User: The target is the archaeal ribonuclease VapC: MTVPDRVVFDAEPLIAHADDEPGSAAVEEYLDAVAAGGARGYLSRVNRTEVRYAIARKYDRDTADEYLGWLTALGVESVDVEETWFEASEHVLAHNPALGDAFALATADRAGATLLVGGDDDYDAVESVPIERFRDGSA

The starting nanobody, numbered sequentially, is: QVQLVESGGGLVQSGDSLRLSCTASGRLLLYSNVGWYRQAPGKRRELVADINVLDKTNYADSVKGRFTISRDNTKDTVYLQMNSLKPEDTAVYYCNAQRFLKDEDYWGKGTQVTVSS

The two are predicted to dock like this:
């Protein structure tokens, strides 16, 4: 599998990876590429927030913080709300995604990156951002 | 078929140094908390040193200041540098990898370290 040069992680792939859900190995191919310097990885602060509370709810706060610290150590870069809020609002106006999805899309726009998303997410209406899925969606 | 392979053991004199390596296929160790354990004849297996996914380290009191655990993620390898070896360090040394947040635990087959006086 060829990993894009620049990838933005949505929250779902990272939560699935942390929880060892189906598709975890596919997410690891992207994380491997970031760790090796073959790709640049990004995570919106909004999606980082979602990853934190999802992991903390299932495990605990220390585990969530350890996972997020590990992502930073691999080289996944945080992208702040200040940099992306305007484009996120434009995505909301254009196709009404959930707010976290809007920030993921805005981050991908800003970085010139491919957005890695969940298998069942409906991004069919979004043509401005390249989309890759870490697992197969249902028909 | 991921395997952990320890290497670097052998027979040395008191005061010598050895470096043990624990190598995996794939990128198992990038995603793992890794520990070195040892077992001398007639004794329980004991933790010697560990390193977590954030490179935080911990050492048994008996080896502090003499042993150093480190990680090279580019080679999927964890090292145990053992300095100032003593006869009491004689044991089979085992590498253990526990994947972060997963119920996956891997052990190597061990490498013998023998320290003569």
């Amino acid at each position: 599998m060829t990993v894009p040069d620049r990838v933005v992680f949505d929250a779902e792939p990272l939560i699935a990876h942390a929880d060892d859900e189906p598709g975890s190995a596919a997410v690891e191919e992207y994380l491997d590429a970031v760790a090796a310097g073959g790709a640049r990885g990004y995570l919106s602060r909004v999606n980082r927030t979602e990853v934190r509370y999802a992991i903390a709810r299932k495990y605990d706060r220390d585990t969530a913080d350890e996972y997020l610290g590990w992502l930073t150590a691999l080289g996944v870069e945080s992208v702040d709300v200040e940099e992306t809020w305007f484009e996120a609002s434009e995505h909301v106006l254009a196709h009404n995604p959930a707010l976290g999805d809007a920030f993921a899309l805005a981050t991908a726009d800003r970085a010139g990156a491919t957005l890695l998303v969940g298998g069942d997410d409906d991004y069919d209406a979004v043509e401005s951002v390249p989309i890759e899925r870490f697992r197969d969606g249902s028909a | 078929q991921v395997q952990l392979v320890e290497s670097g053991g052998g027979l040395v004199q008191s005061g010598d140094s050895l470096r043990l390596s624990c190598t995996a296929s794939g990128r198992l160790l990038l995603y793992s908390n890794v520990g070195w354990y040892r077992q001398a004849p007639g004794k329980r297996r004991e933790l010697v040193a560990d390193i977590n996914v954030l490179d935080k380290t911990n050492y048994a009191d008996s080896v502090k200041g003499r042993f150093t655990i480190s990680r090279d993620n580019t080679k999927d390898t964890v090292y145990l540098q053992m300095n100032s070896l003593k006869p009491e360090d004689t044991a089979v040394y085992y590498c253990n990898a526990q994947r972060f947040l997963k119920d996956e635990d891997y052990w190597g087959k061990g490498t013998q370290v023998t320290v003569s006086s």

All structures and binding outcomes here are computed predictions, not laboratory measurements.

What do the edits S32P and R99K do?

Model: The modelled interface improves, and both are kept. In CDR1, Pro32 rests against the target's Trp70, where serine had no steady contact. In CDR3, Lys99 preserves arginine's salt bridge to target Glu28 and also packs against it. Either edit could be responsible.

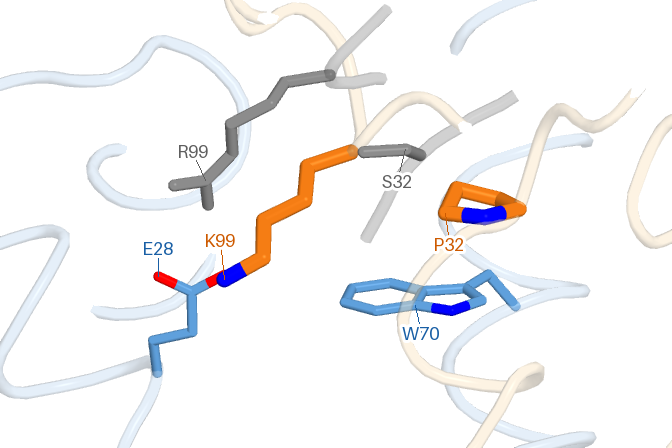
S32P and R99K beside target Glu28 and Trp70, with old side chains gray, new ones orange and target residues blue. Throughout, dashed lines are the polar contacts of just the one model drawn; the text follows the consensus of the predictions, so the two can differ.

User: What about adding L30M?

Model: This improves the modelled interface and is carried forward. Leucine packed only on the target's Asp32, whereas methionine also reaches Glu28, Leu31 and Trp70, probably because its flexible chain fits between the helices. Binder Arg27 gains a salt bridge to Asp32.

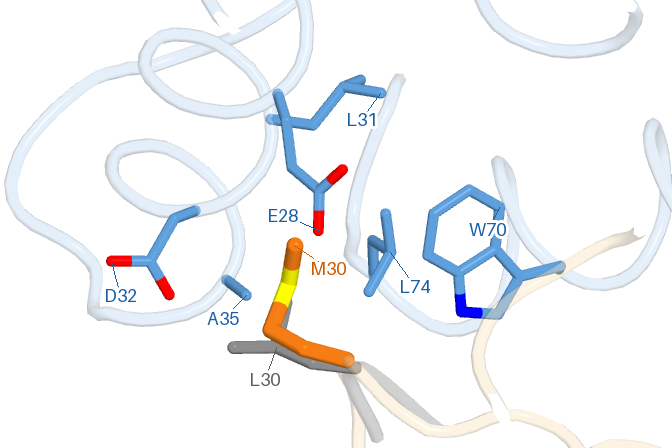
L30M with target Glu28, Leu31, Asp32 and Trp70.

User: And F100P, in CDR3?

Model: The modelled interface deteriorates. Phenylalanine spanned the target's Ala18, Thr63, Glu66 and Tyr67. Proline keeps only Tyr67 and adds Trp70, so its small ring seems unable to cover the same patch.

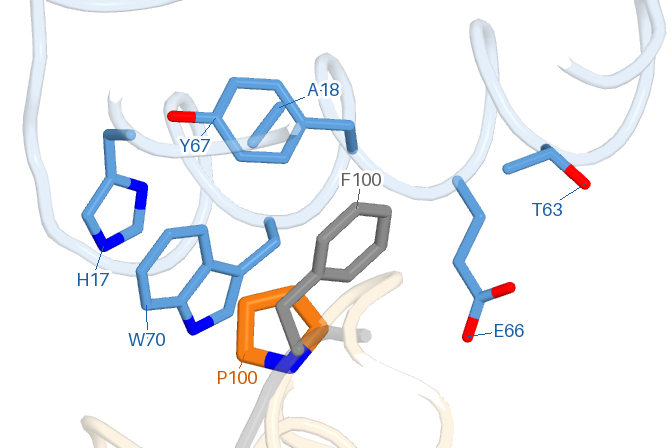
F100P with target Ala18, Thr63, Tyr67 and Trp70.

User: How does a candidate with M30L and N52S fare?

Model: Its modelled interface deteriorates sharply. Leucine again contacts only target Asp32, and Ser52 in CDR2 loses asparagine's faint contact with target Glu66. Undoing the earlier gain probably explains part of the drop.

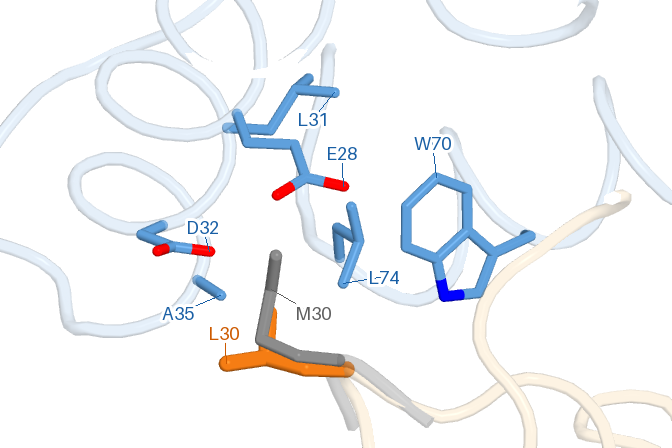
M30L with target Glu28, Leu31, Asp32 and Trp70.

User: What happens with P32H and N52R?

Model: Together they make the modelled interface deteriorate. Arg52 forms a salt bridge with the target's Glu66, but His32 loses proline's packing on Trp70. The pose shifts, and binder Leu29 gives up its backbone hydrogen bond to Trp70. A new charge pair evidently need not bring a net gain.

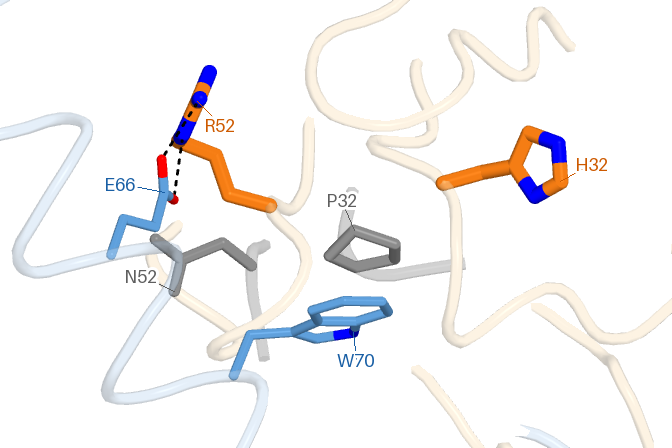
P32H and N52R with target Glu66 and Trp70.

User: And L29H with L101Y?

Model: There is a large deterioration in the modelled interface. In CDR1, His29 keeps the backbone bond to target Trp70 but trades Ala73 for Ala35. In CDR3, Tyr101 trades target Tyr59 for Ala18, while neighboring Phe100 loses Ala18 and Thr63. The rings may crowd their sites, though their effects cannot be separated.

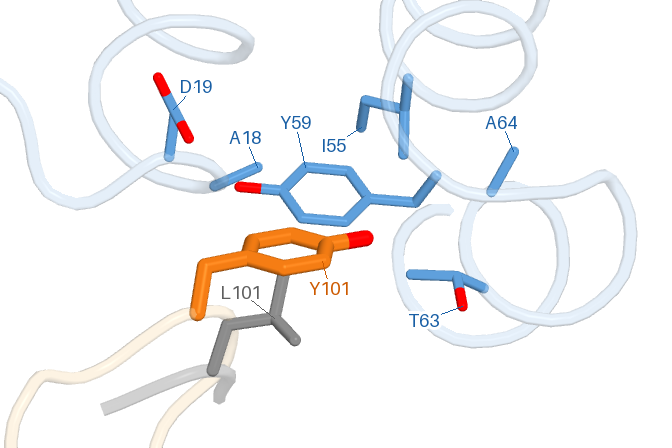
L101Y with target Ala18, Tyr59 and Thr63.

User: What does F100Y do?

Model: The modelled interface deteriorates. The added hydroxyl allows a hydrogen bond to the backbone of target Thr63, but the ring no longer packs on Ala18 or Glu66. That bond apparently does not repay the lost packing.

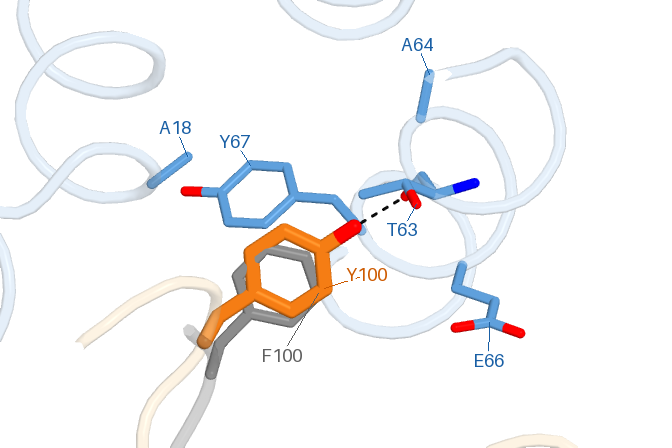
F100Y with target Ala18, Thr63, Glu66 and Tyr67.

User: And F100K?

Model: Lysine also makes the modelled interface deteriorate. Despite the acidic target Glu66 nearby, it finds no lasting contact, which suggests this site values a broad nonpolar face over charge.

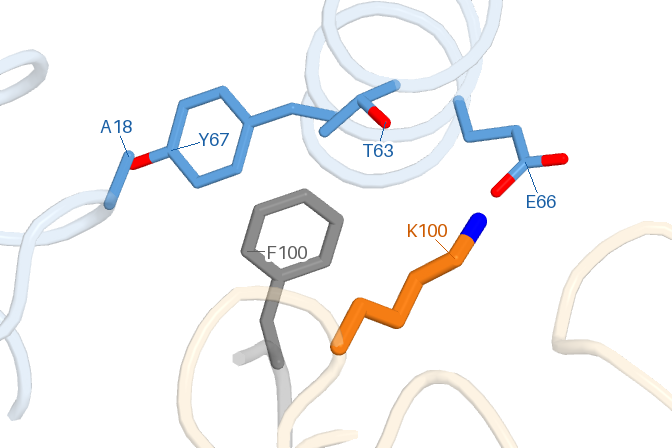
F100K with target Ala18, Thr63, Glu66 and Tyr67.

User: How about P32E with L54F?

Model: For this candidate, the modelled interface deteriorates. Phe54 in CDR2 extends leucine's contact with target Gly69 to Glu66 and Trp70. However, Glu32 forfeits proline's packing on Trp70 and brings a negative charge near Glu66. Repulsion is plausible, but neither edit is isolated.

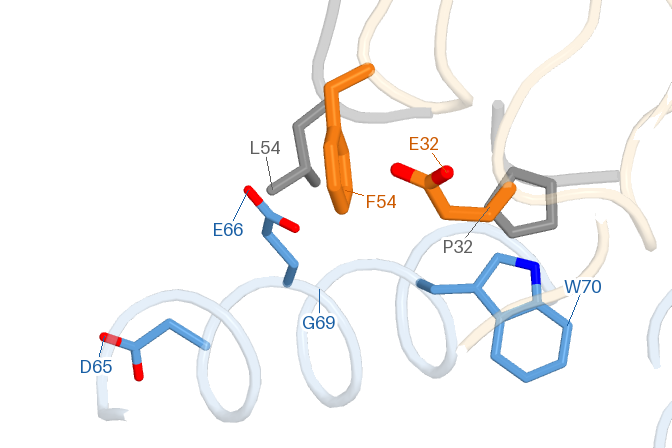
P32E and L54F with target Glu66, Gly69 and Trp70.

User: What comes of L29S?

Model: The modelled interface deteriorates. Serine retains the backbone bond to target Trp70 but lacks leucine's packing on Ala73 and Leu74. A polar hydroxyl may suit that nonpolar patch poorly.

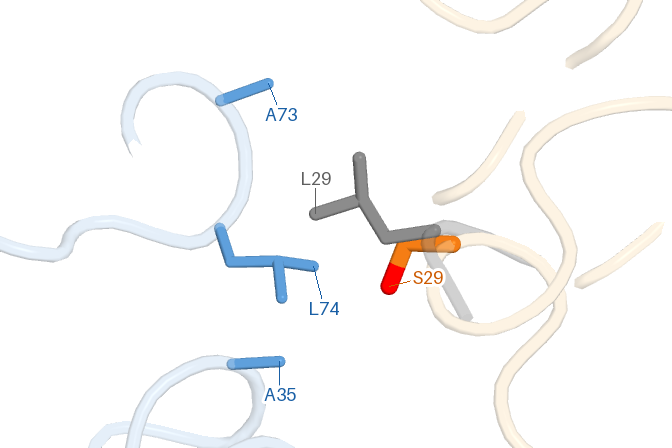
L29S with target Ala73 and Leu74.

User: And R27Q combined with F100Y?

Model: Here the modelled interface deteriorates greatly. In CDR1, Gln27 replaces arginine's salt bridge to target Asp32 with hydrogen bonds to Asp32 and the Ala36 backbone. Tyr100 again bonds to the Thr63 backbone and loses Glu66. F100Y alone costs less, suggesting that removing Arg27's charge adds to the damage.

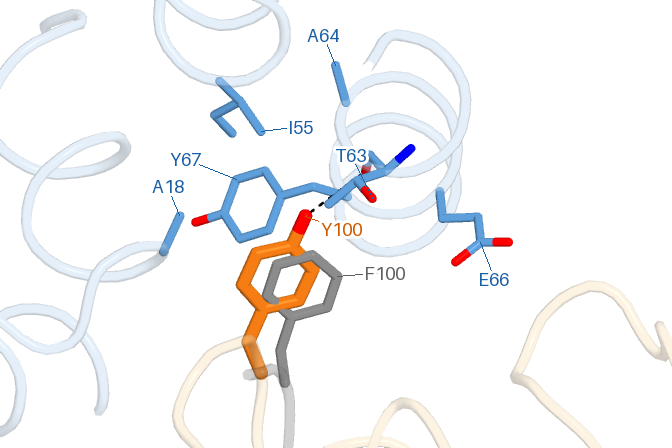
F100Y with target Ala18, Thr63, Glu66 and Tyr67.

User: What about M30K and N33H, both in CDR1?

Model: They bring a steep deterioration of the modelled interface. His33 turns a faint contact with target Glu66 into a hydrogen bond and packing. Lys30 forms a salt bridge with Asp32 but abandons Glu28, Leu31 and Trp70. Binder Arg27 loses its own bridge to Asp32, so the two positive side chains may compete.

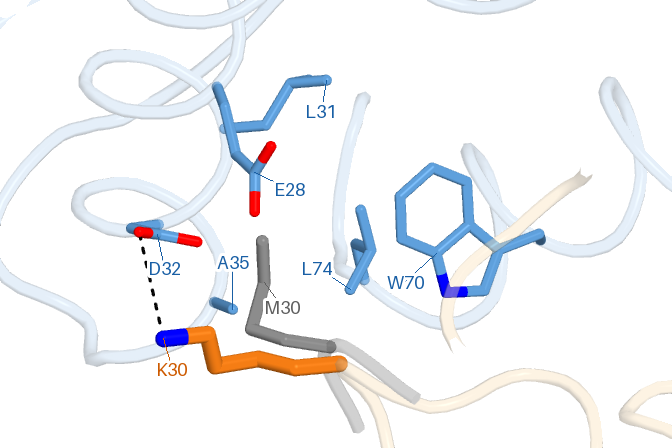
M30K with target Glu28, Leu31, Asp32 and Trp70.

User: Does N52Y change anything?

Model: The modelled interface is about the same, and the edit is not kept. Tyrosine packs on target Glu66 and hydrogen bonds to its backbone, where asparagine only grazed it. The contacts do not explain why this brings no gain.

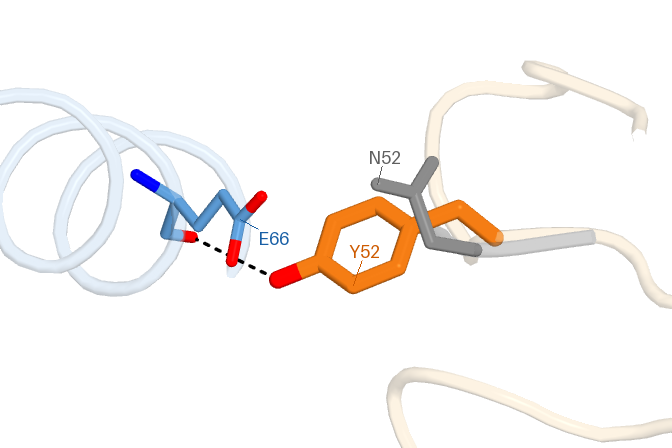
N52Y with target Glu66.

User: And L29F?

Model: The modelled interface deteriorates severely. Leucine lay against the target's Ala73 and Leu74, but with phenylalanine no reliable pose emerges. The ring may be too bulky, though there are no contacts to confirm that.

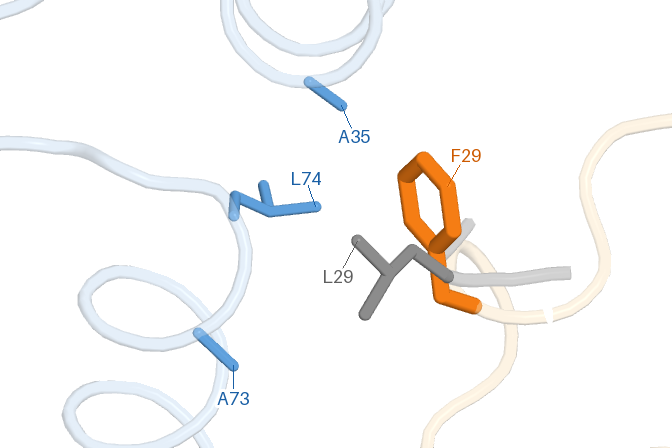
L29F with target Ala35, Ala73 and Leu74.

User: What does L29R do?

Model: It causes another large deterioration in the modelled interface. Arginine keeps the backbone bond to target Trp70 but leaves Ala73 and Leu74 for Ala35. The pose shifts, pulling binder Pro32 off Trp70. A long, charged chain seems ill suited here.

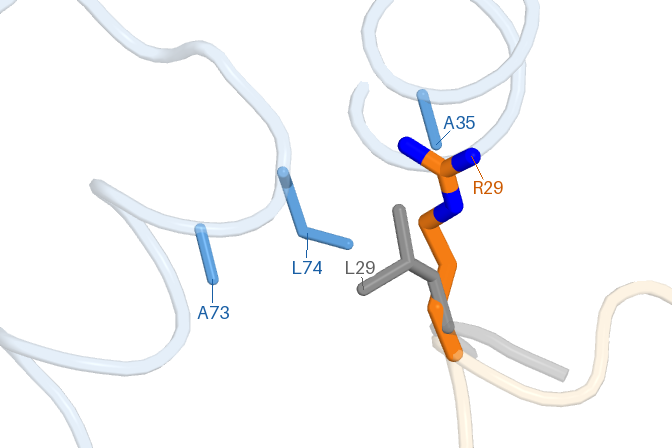
L29R with target Ala35, Ala73 and Leu74.

User: And L29A?

Model: The modelled interface holds roughly steady, so Leu29 stays. Alanine keeps the backbone bond to target Trp70 and loses Ala73 and Leu74, while binder Met30 picks up Leu74. Serine shows the same contacts yet fares worse, so polarity may matter more than the lost packing.

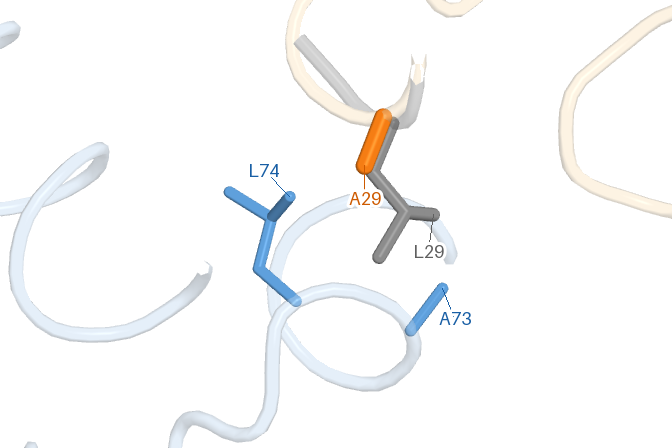
L29A with target Ala73 and Leu74.

User: How do M30P and L54F fare together?

Model: The modelled interface deteriorates drastically. No trustworthy pose remains to compare with methionine's broad packing or leucine's contact with target Gly69. Proline could distort CDR1, and Phe54 allows a pose in an earlier candidate, but the blame is uncertain.

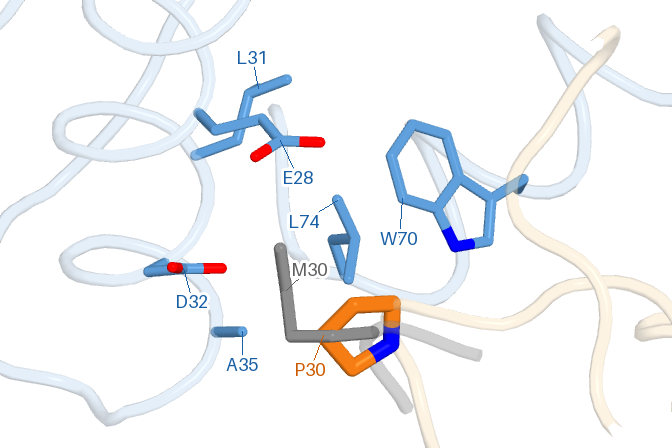
M30P with target Glu28, Leu31, Asp32 and Trp70.

User: What about Q98R and K102R, in CDR3?

Model: The modelled interface improves, making this the best design so far. Arg102 keeps lysine's salt bridge to target Asp20 and exchanges a hydrogen bond to Ser24 for bonds to the His17 and Ala18 backbone. Arginine's multiple hydrogen bond donors suit such carbonyls. Position 98 has no steady contact before or after, though an indirect contribution remains possible.

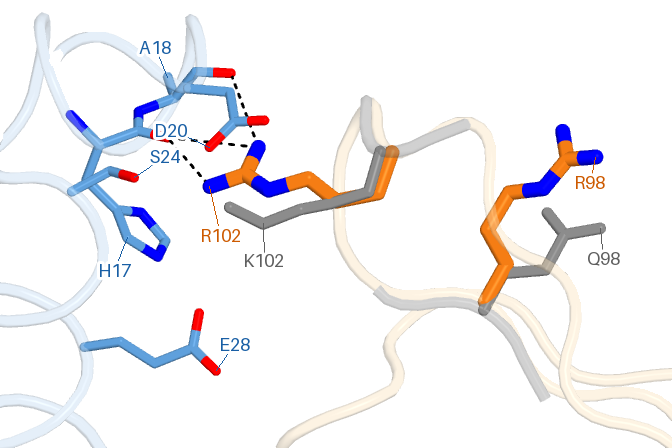
Q98R and K102R with target His17, Ala18, Asp20 and Ser24.

User: Which design is best overall?

Model: That candidate, carrying L30M, S32P, Q98R, R99K and K102R. Its modelled interface is confidently predicted and greatly improved over the start.

Its sequence is: QVQLVESGGGLVQSGDSLRLSCTASGRLLMYPNVGWYRQAPGKRRELVADINVLDKTNYADSVKGRFTISRDNTKDTVYLQMNSLKPEDTAVYYCNARKFLRDEDYWGKGTQVTVSS

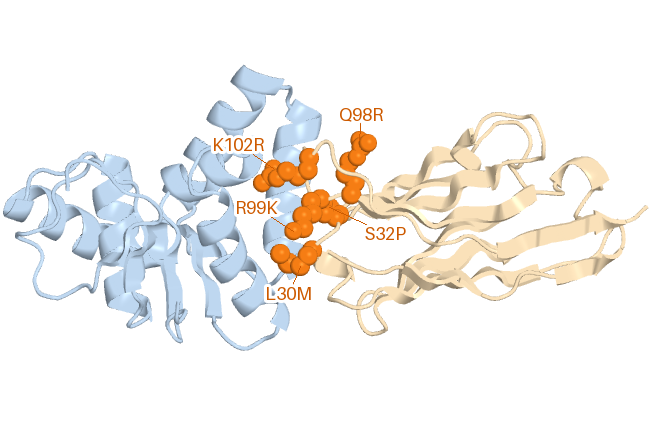
The final complex, with the target pale blue, the binder pale orange and side chains that differ from the start as orange spheres.

User: What does this target want from a binder?

Model: The predictions favor nonpolar packing around the target's Trp70, supplied by binder Met30, Pro32 and Val53, plus a backbone hydrogen bond from position 29, where leucine or alanine fits. Binder Phe100 covers target Ala18, Thr63, Glu66 and Tyr67 better than any replacement tried, with Leu101 alongside on Tyr59 and Thr63.

They also favor positive side chains facing the target's acids: binder Arg27 with Asp32, Lys99 with Glu28, and Arg102 with Asp20 and nearby backbone.

They disfavor aromatic, polar or charged residues at binder position 29 and proline, tyrosine or lysine at 100. Less certainly, since the edits come in pairs, they disfavor acid at 32 and lysine or proline at 30. Extra hydrogen bonds or salt bridges do not appear worth sacrificing established packing.